# An antibody Fv against 4-oxalocrotonate tautomerase

The target is 4-oxalocrotonate tautomerase from the Telluria group: MPILNVTLSSALDVAQSTRIAATLTRLTKQLLLKDETLTSVAISHVAPAHWFIGATALAQLEKTTFLLNILVTDETNTASQKAAYIAAVFAAMAEELGDLHEVSYIHIHDARAAAWGYGGLTQQYRAVRKTLG

The starting antibody Fv is: VH: EVQLVESGAEVKKPGSSVKVSCKASGGFSRFSAISWVRQAPGQGLEWMGGIFLIAGIPNYAQKFQGRVTITADRSTSTVYMELSGLRSEDTAVYYCARRNLISSKRYGDLWGRGTLVTVSS VL: QSVLTQPPSASGTPGQRVTISCSGSSSNMEYNFVYWYQQLPGTAPKLLIYRNDKRPSGVPDRFSGSKSGTSASLAISGLRSEDEADYYCATLDFANMEWVFGGGTKLTVL

Co-folded model of the target and the binder:
Amino acid sequence: MPILNVTLSSALDVAQSTRIAATLTRLTKQLLLKDETLTSVAISHVAPAHWFIGATALAQLEKTTFLLNILVTDETNTASQKAAYIAAVFAAMAEELGDLHEVSYIHIHDARAAAWGYGGLTQQYRAVRKTLG
Amino acid sequence: EVQLVESGAEVKKPGSSVKVSCKASGGFSRFSAISWVRQAPGQGLEWMGGIFLIAGIPNYAQKFQGRVTITADRSTSTVYMELSGLRSEDTAVYYCARRNLISSKRYGDLWGRGTLVTVSS
Amino acid sequence: QSVLTQPPSASGTPGQRVTISCSGSSSNMEYNFVYWYQQLPGTAPKLLIYRNDKRPSGVPDRFSGSKSGTSASLAISGLRSEDEADYYCATLDFANMEWVFGGGTKLTVL
């Protein structure tokens, strides 16, 4: 169910993308308790010359960075689960990317159940359907 | 100037447990990743497990799942490895190693001197 | 049994180039990074090569790593007597954060 949009400072590589997708899917299941078969990971690239931290181009910093935007249904995860997820994803991405800049963001967006869905149905509809049997 | 200090050598009986400590003299950064690696006499290196201090979540090698427990005490900058159900084949030198997750250059891992654990009846 | 296969020994003379191989499978090596460690007699291991072919600060450029498919190599050029040590390859399974070491290669400098 969660949507994961990952932006990397490294040029895209299929082997790396495969490892990142597998790692993020497993952590999302283990720490946020989400169904791995419904976890969607899309990976994109922004060149280091066009990515800035503290107004300095990443190309000049000799660091890697990433941005994770993950969308989950509101009220389905606790603050404690989110904190553990952010820490674990940061550690895993540090190992994958190497020379990781500390200013690498993970944003967990709590979405209203009526405002998103898959298969043409809202998450609100899916939640109500479960209670109706 | 960080040094990893491991606890002293131990002699244990089969069936017992051992708990080895690893302490950073200048403290561990929250970005530290700590690994435990053992080496039996005349044998190769064997990874047992590790912990990311920022997450506080240990990872264990499948071979040691259920026997090994890795914990951290941030107040004392100490990481522990406990191995239960000891057998003679667990006789080895036990190393702790630290790497920094956000280093600007990947410097070599910092390693303790190793702790000899001897399991004998 | 070790999942990564290394020759148990290698030898060379000072000034020569020696290579140490590390073989794995499609499941444990093809898409994972390879790391190399040096262990001098009586000491803890030291990282020589990370992420297939990169050297940590302080490691001389006469040490080099390479990887192709399920095979990796450590090359040592300009061999010196102080290079006599055990050498281990390792891989990291990022999904589980599990490390696997090869069986090790004892390098003798003649």

All the complexes here are models, so structures and binding outcomes alike are predicted rather than measured. Binder residues carry H: or L: for the heavy or light chain, and target residues have no prefix. Numbering runs sequentially along each chain.

The site spans two helical stretches, Thr18 to Leu31 and Ser80 to Glu96, and the loop containing Leu100 and Glu102. Phe90 and several alanines offer nonpolar surface beside the acidic Glu95 and Glu96. Each variant is compared with the baseline, the best design up to that point.

## The heavy-chain loops along Phe90 and Glu95

We begin with H:Arg30Glu and H:Leu101Val. The arginine forms a salt bridge with Glu102, and the leucine rests on Ala91, Ala94 and Glu95. Expected affinity is essentially unchanged, and the baseline stays. H:Glu30 finds no lasting partner, and the shorter valine only grazes Ala94 and Glu95, which suggests that neither original contact is indispensable.

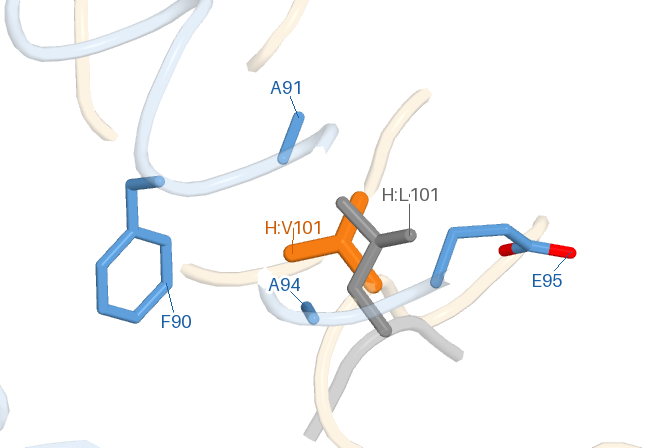
H:Leu101Val near Phe90, Ala91, Ala94 and Glu95, with the old side chain gray, the new one orange and target residues blue. Only one of the repeated predictions is pictured each time, with dashes for its possible hydrogen bonds; only those that persist from model to model count as bonds in the text.

The next variant combines H:Phe52Arg with L:Met97Phe. The phenylalanine lies against Ala91 and Glu95, and the methionine also touches Glu95. This pair is expected to reduce affinity sharply and is dropped. The model yields no reliable binding arrangement, so there are no new contacts to read. A charge may sit poorly against Ala91, or the rigid ring may not fit where methionine does.

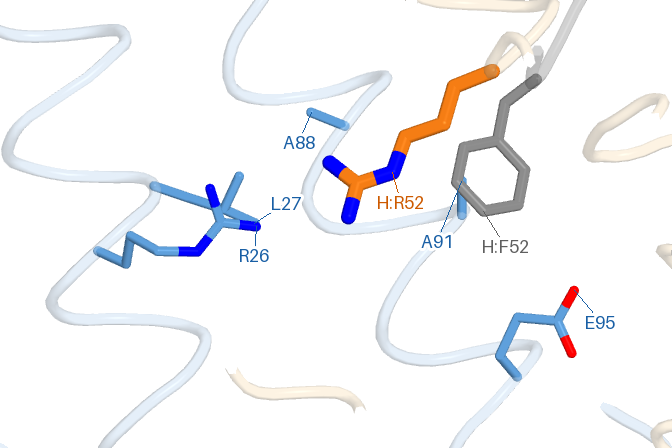
H:Phe52Arg laid onto the baseline pose, with Arg26, Leu27, Ala88, Ala91 and Glu95.

H:Phe52Asp replaces the same ring, this time alongside L:Phe94Tyr, whose original side chain contacts Glu95 and Glu96. Again a large reduction in affinity is expected, and neither mutation is kept. The binding geometry is once more uncertain. Both variants trade the ring at H:52 for a charge, so lost nonpolar packing is a plausible common cause, though each carries a second mutation.

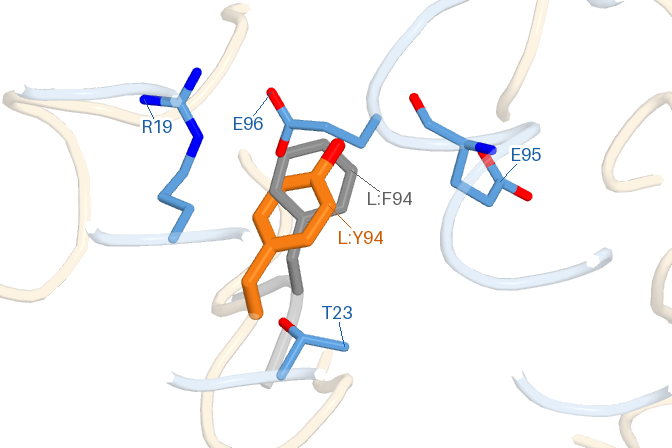
L:Phe94Tyr laid onto the baseline pose, with Arg19, Thr23, Glu95 and Glu96.

In CDR-H1, H:Phe31Tyr alters a ring lying on Phe90 and Glu102, while H:Ala33Ile enlarges a residue that just reaches Glu95. Together they are expected to enhance affinity, and both enter the baseline. The tyrosine preserves the packing and adds a hydrogen bond to Glu102, while the isoleucine brushes Ala91. Elsewhere, H:Phe52, H:Ile102 and L:Tyr31 gain packing, and hydrogen bonds to the backbone involving Asp99 and Glu96 are lost. A hydroxyl suits the neighboring carboxylate, but the benefit may also come from this wider resettling.

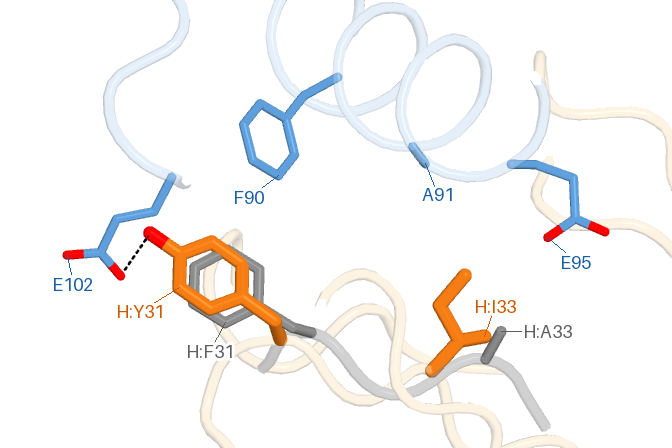
H:Phe31Tyr and H:Ala33Ile with Phe90, Ala91, Glu95 and Glu102.

## CDR-L3 between the helices

L:Phe94Tyr now returns with L:Asn32Lys. In the current baseline the phenylalanine sits on Ala91, Ala92 and Glu95, and the asparagine has no stable target contact. The variant is expected to enhance affinity and becomes the baseline. The tyrosine keeps the same neighbors, the lysine stays free of the target, and L:Arg51 regains its hydrogen bond to the Glu96 backbone. Added positive charge could suit this acidic surface, but the contacts offer little explanation. Tyrosine is evidently tolerated here, which strengthens the suspicion against H:Phe52Asp.

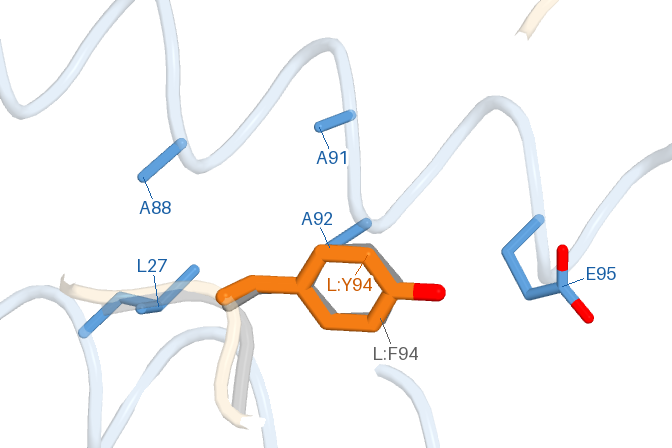
L:Phe94Tyr with Leu27, Ala88, Ala91, Ala92 and Glu95.

H:Arg30His changes the partner of Glu102, and L:Ala95Tyr puts a ring where a methyl group meets Gln30 and Leu31. Affinity is expected to fall steeply, so the baseline stands. The histidine makes no persistent contact. The tyrosine reaches Arg26 and Leu27 and hydrogen-bonds to Gln30, but packing shifts across the interface, with L:Tyr31 leaving Ala22 and L:Phe33 leaving Glu95. Since losing the salt bridge was tolerated earlier, bulk at L:95 is the likelier problem.

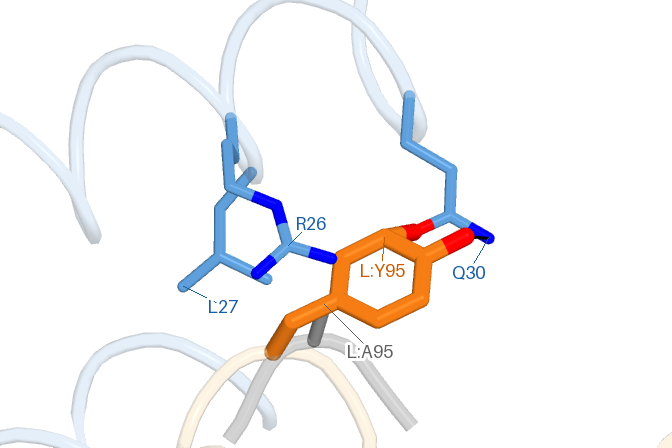
L:Ala95Tyr with Arg26, Leu27 and Gln30, the baseline binder laid onto the variant's pose.

Next come H:Ile33Lys, at the light contact with Ala91, and L:Tyr94Trp, at the ring covering Ala91, Ala92 and Glu95. They are expected to reduce affinity greatly and are set aside. The lysine engages nothing consistently. The tryptophan exchanges Ala91 for Thr23 and Leu27, and L:Phe33 loses Glu95. The indole may be too large, or an unpaired charge may be costly at H:33.

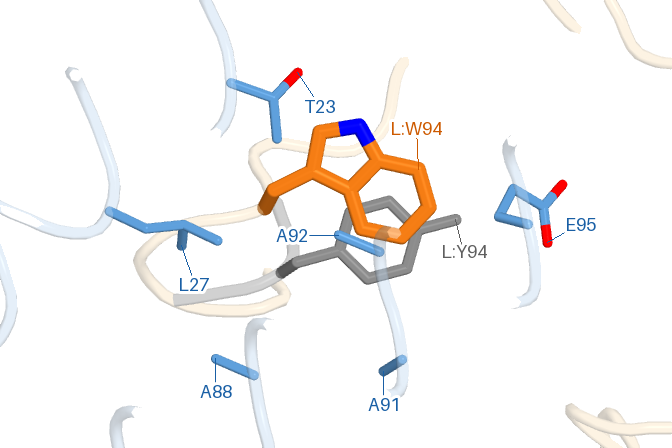
L:Tyr94Trp with Thr23, Leu27, Ala88, Ala91, Ala92 and Glu95.

## CDR-L1 and the surrounding contacts

L:Ser27Leu changes a residue with a backbone hydrogen bond to Arg26, and L:Phe33Tyr modifies the ring against Arg19, Glu95 and Glu96. No appreciable change in affinity is expected, and neither is adopted. The leucine keeps the backbone bond and leans on Arg26, while the tyrosine adds hydrogen bonds to Arg19 and Glu96. However, H:Tyr107 loses its packing and hydrogen bond with Glu95, perhaps offsetting those gains.

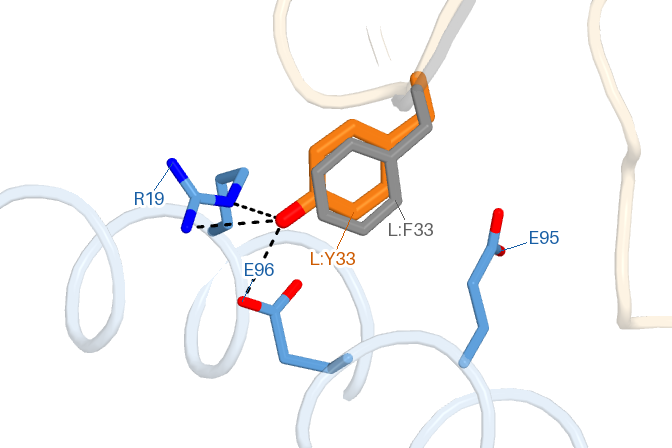
L:Phe33Tyr with Arg19, Glu95 and Glu96.

H:Leu101Phe enlarges the side chain on Ala91, and L:Tyr31Ile removes the ring spanning Thr18 and Ala22. The expected effect is reduced affinity, so both are discarded. The phenylalanine adds Phe90, and new contacts elsewhere include a salt bridge from L:Asp93 to Arg26, but the isoleucine holds only Ala22. Poorer coverage of that helix, or crowding at H:101, could outweigh the additions.

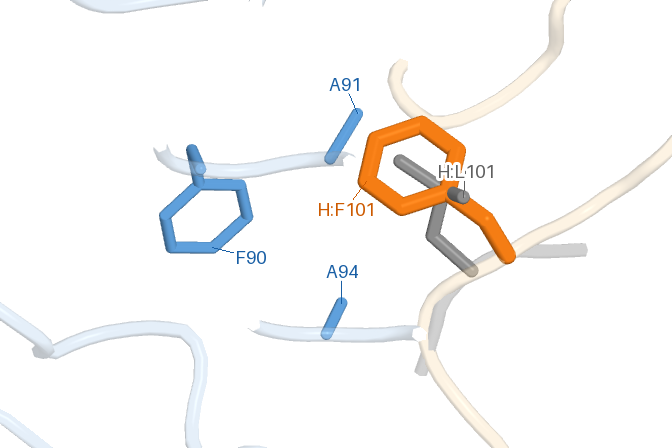
H:Leu101Phe with Phe90, Ala91 and Ala94.

Another variant pairs H:Arg30Asp, at the Glu102 salt bridge, with L:Tyr94Leu, at the ring on Ala91, Ala92 and Glu95. It is expected to reduce affinity and is not retained. The aspartate has no regular partner, and H:Tyr31 loses its hydrogen bond to Glu102. The leucine trades Ala91 for Glu96. Because glutamate at H:30 was tolerated, I lean toward the missing ring as the cause.

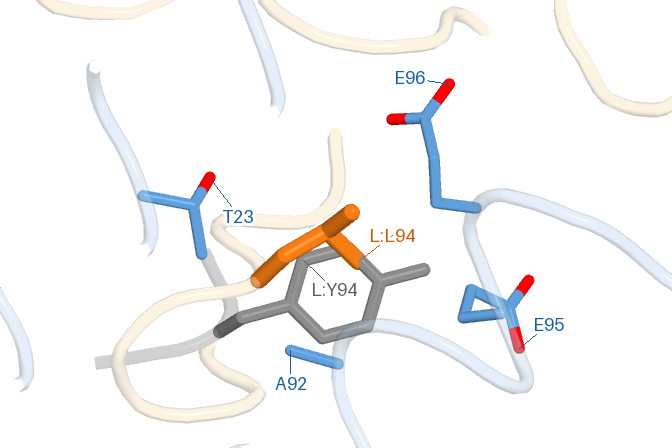
L:Tyr94Leu with Thr23, Ala92, Glu95 and Glu96, the baseline binder laid onto the variant's pose.

H:Ala55Pro alters a marginal contact with Ala87, while L:Tyr35Trp replaces a residue that both touches and hydrogen-bonds to Glu95. Lower affinity is expected, leaving the baseline in place. Proline still only skims Ala87, and tryptophan packs against Glu95 without the hydrogen bond. That lost bond is a reasonable explanation, although proline might also strain CDR-H2.

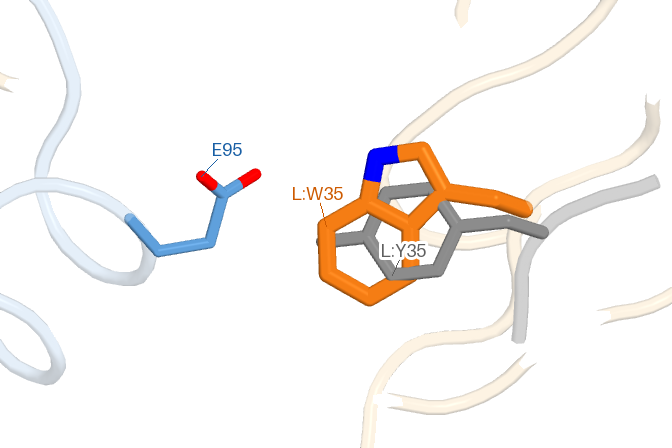
L:Tyr35Trp beside Glu95.

L:Ser27Tyr and L:Phe33Glu revisit the backbone bond to Arg26 and the ring against Arg19, Glu95 and Glu96. These mutations are expected to reduce affinity and go no further. The tyrosine lies on Arg26 but loses the bond, and the glutamate scarcely reaches Arg19. An acid probably suits L:33 poorly, since it gives up aromatic packing and brings negative charge toward the target's glutamates.

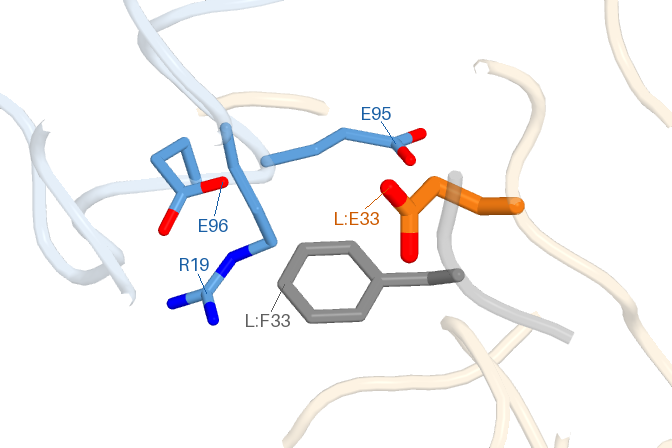
L:Phe33Glu with Arg19, Glu95 and Glu96.

L:Tyr31Gln takes the ring off Thr18 and Ala22, and L:Ala95Met lengthens the side chain at Gln30 and Leu31. With affinity expected to decline, the baseline is kept. Glutamine makes only glancing contact with Thr18 and Arg19. Methionine spreads over Arg26, Leu27 and Gln30, while contacts around Glu95 rearrange and L:Tyr35 loses its hydrogen bond. As with tyrosine at L:95, extra bulk may displace neighboring loops, though the lost L:31 ring could matter as much.

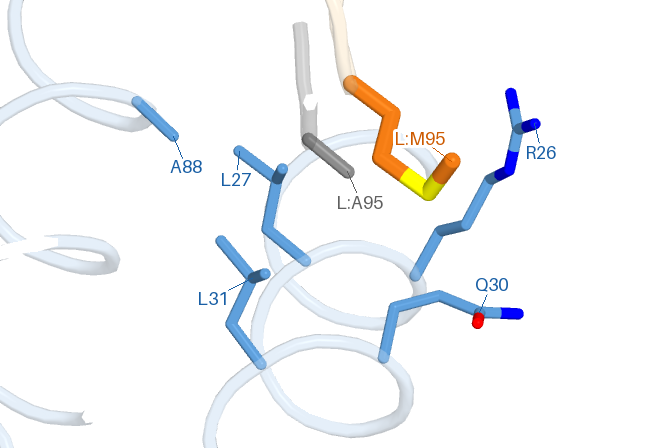
L:Ala95Met with Arg26, Leu27, Gln30, Leu31 and Ala88.

## The Ala87 patch and the Glu102 loop

H:Ala55Tyr enlarges the residue that just meets Ala87, and H:Ile102Leu reshapes the one on Phe90 and Leu100. This combination is expected to enhance affinity, and both mutations join the baseline. The tyrosine covers Ala83, Ala84 and Ala87, and the leucine adds Glu102 to its contacts. H:Phe52 gains Ala91, L:Tyr31 gains Arg19, and L:Tyr94 hydrogen-bonds to Glu95, although H:Tyr31 loses its bond to Glu102. Alanines leave a flat nonpolar surface that plausibly suits a ring, but the two contributions cannot be separated.

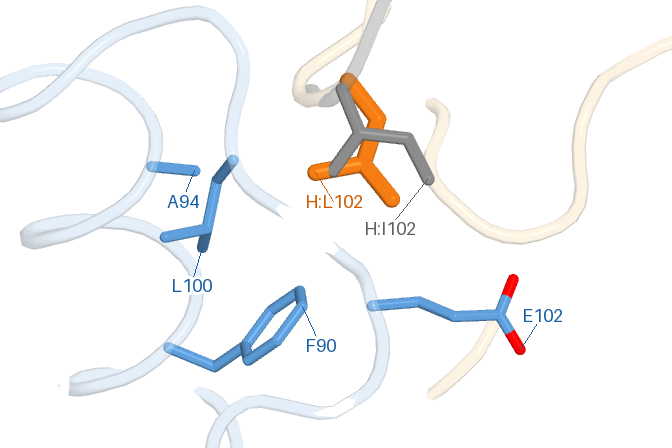
H:Ile102Leu with Phe90, Ala94, Leu100 and Glu102.

H:Leu102Arg then puts a charge at the contact with Phe90, Leu100 and Glu102, while L:Tyr94Leu removes the ring on Ala91, Ala92 and Glu95 along with its hydrogen bond. A large reduction in affinity is expected, and the variant is rejected. Arginine forms a salt bridge with Glu102, but gives up the nonpolar packing and approaches the positively charged Lys63. Leucine again exchanges Ala91 for Glu96, and CDR-L1 loses contacts with Arg19, Ala22 and Arg26. Both mutations may contribute.

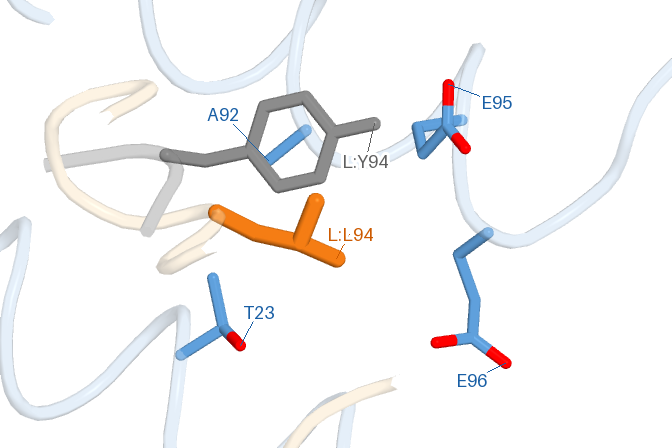
L:Tyr94Leu with Thr23, Ala92, Glu95 and Glu96, the baseline binder laid onto the variant's pose.

## What the target wants

The best design carries H:Phe31Tyr, H:Ala33Ile, H:Ala55Tyr, H:Ile102Leu, L:Asn32Lys and L:Phe94Tyr. Its interface is modeled with confidence, and its expected affinity is far higher than that of the starting Fv.

Its sequence is: VH: EVQLVESGAEVKKPGSSVKVSCKASGGFSRYSIISWVRQAPGQGLEWMGGIFLIYGIPNYAQKFQGRVTITADRSTSTVYMELSGLRSEDTAVYYCARRNLLSSKRYGDLWGRGTLVTVSS VL: QSVLTQPPSASGTPGQRVTISCSGSSSNMEYKFVYWYQQLPGTAPKLLIYRNDKRPSGVPDRFSGSKSGTSASLAISGLRSEDEADYYCATLDYANMEWVFGGGTKLTVL

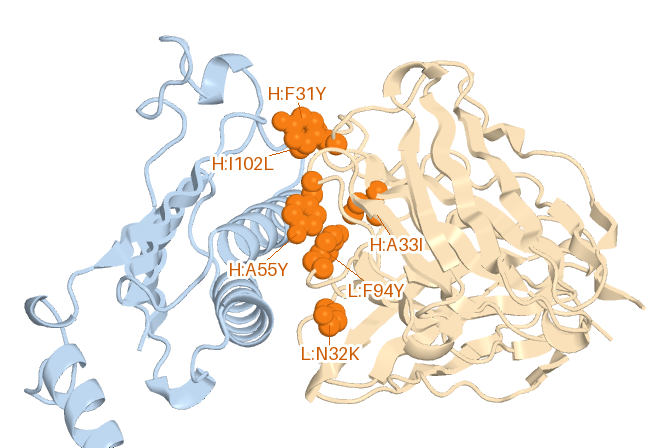
The whole final complex, with the target pale blue, the binder pale orange and side chains that differ from the start as orange spheres.

The predictions favor aromatic and aliphatic coverage of the surface from Ala83 to Ala92. H:Tyr55, H:Phe52 and L:Tyr94 lie over the alanines, H:Leu101 meets Ala91, and H:Tyr31 and H:Leu102 pack against Phe90. Glu95 is the polar center, suited to the positive charge of H:Arg99 and the hydroxyls of L:Tyr35 and L:Tyr94, with L:Arg51 bonding to its backbone. Toward Arg19, the models favor rings at L:31 and L:33, and beside Gln30 a small residue at L:95. The H:Arg30 salt bridge appears less important.

Since mutations came in pairs, the cautions are inferences. The predictions argue against charge at H:33, H:52 or H:102, an acid at L:33, bulk at L:95, tryptophan at L:35, and either leucine or tryptophan at L:94. They favor new contacts that leave the existing packing on both helices in place.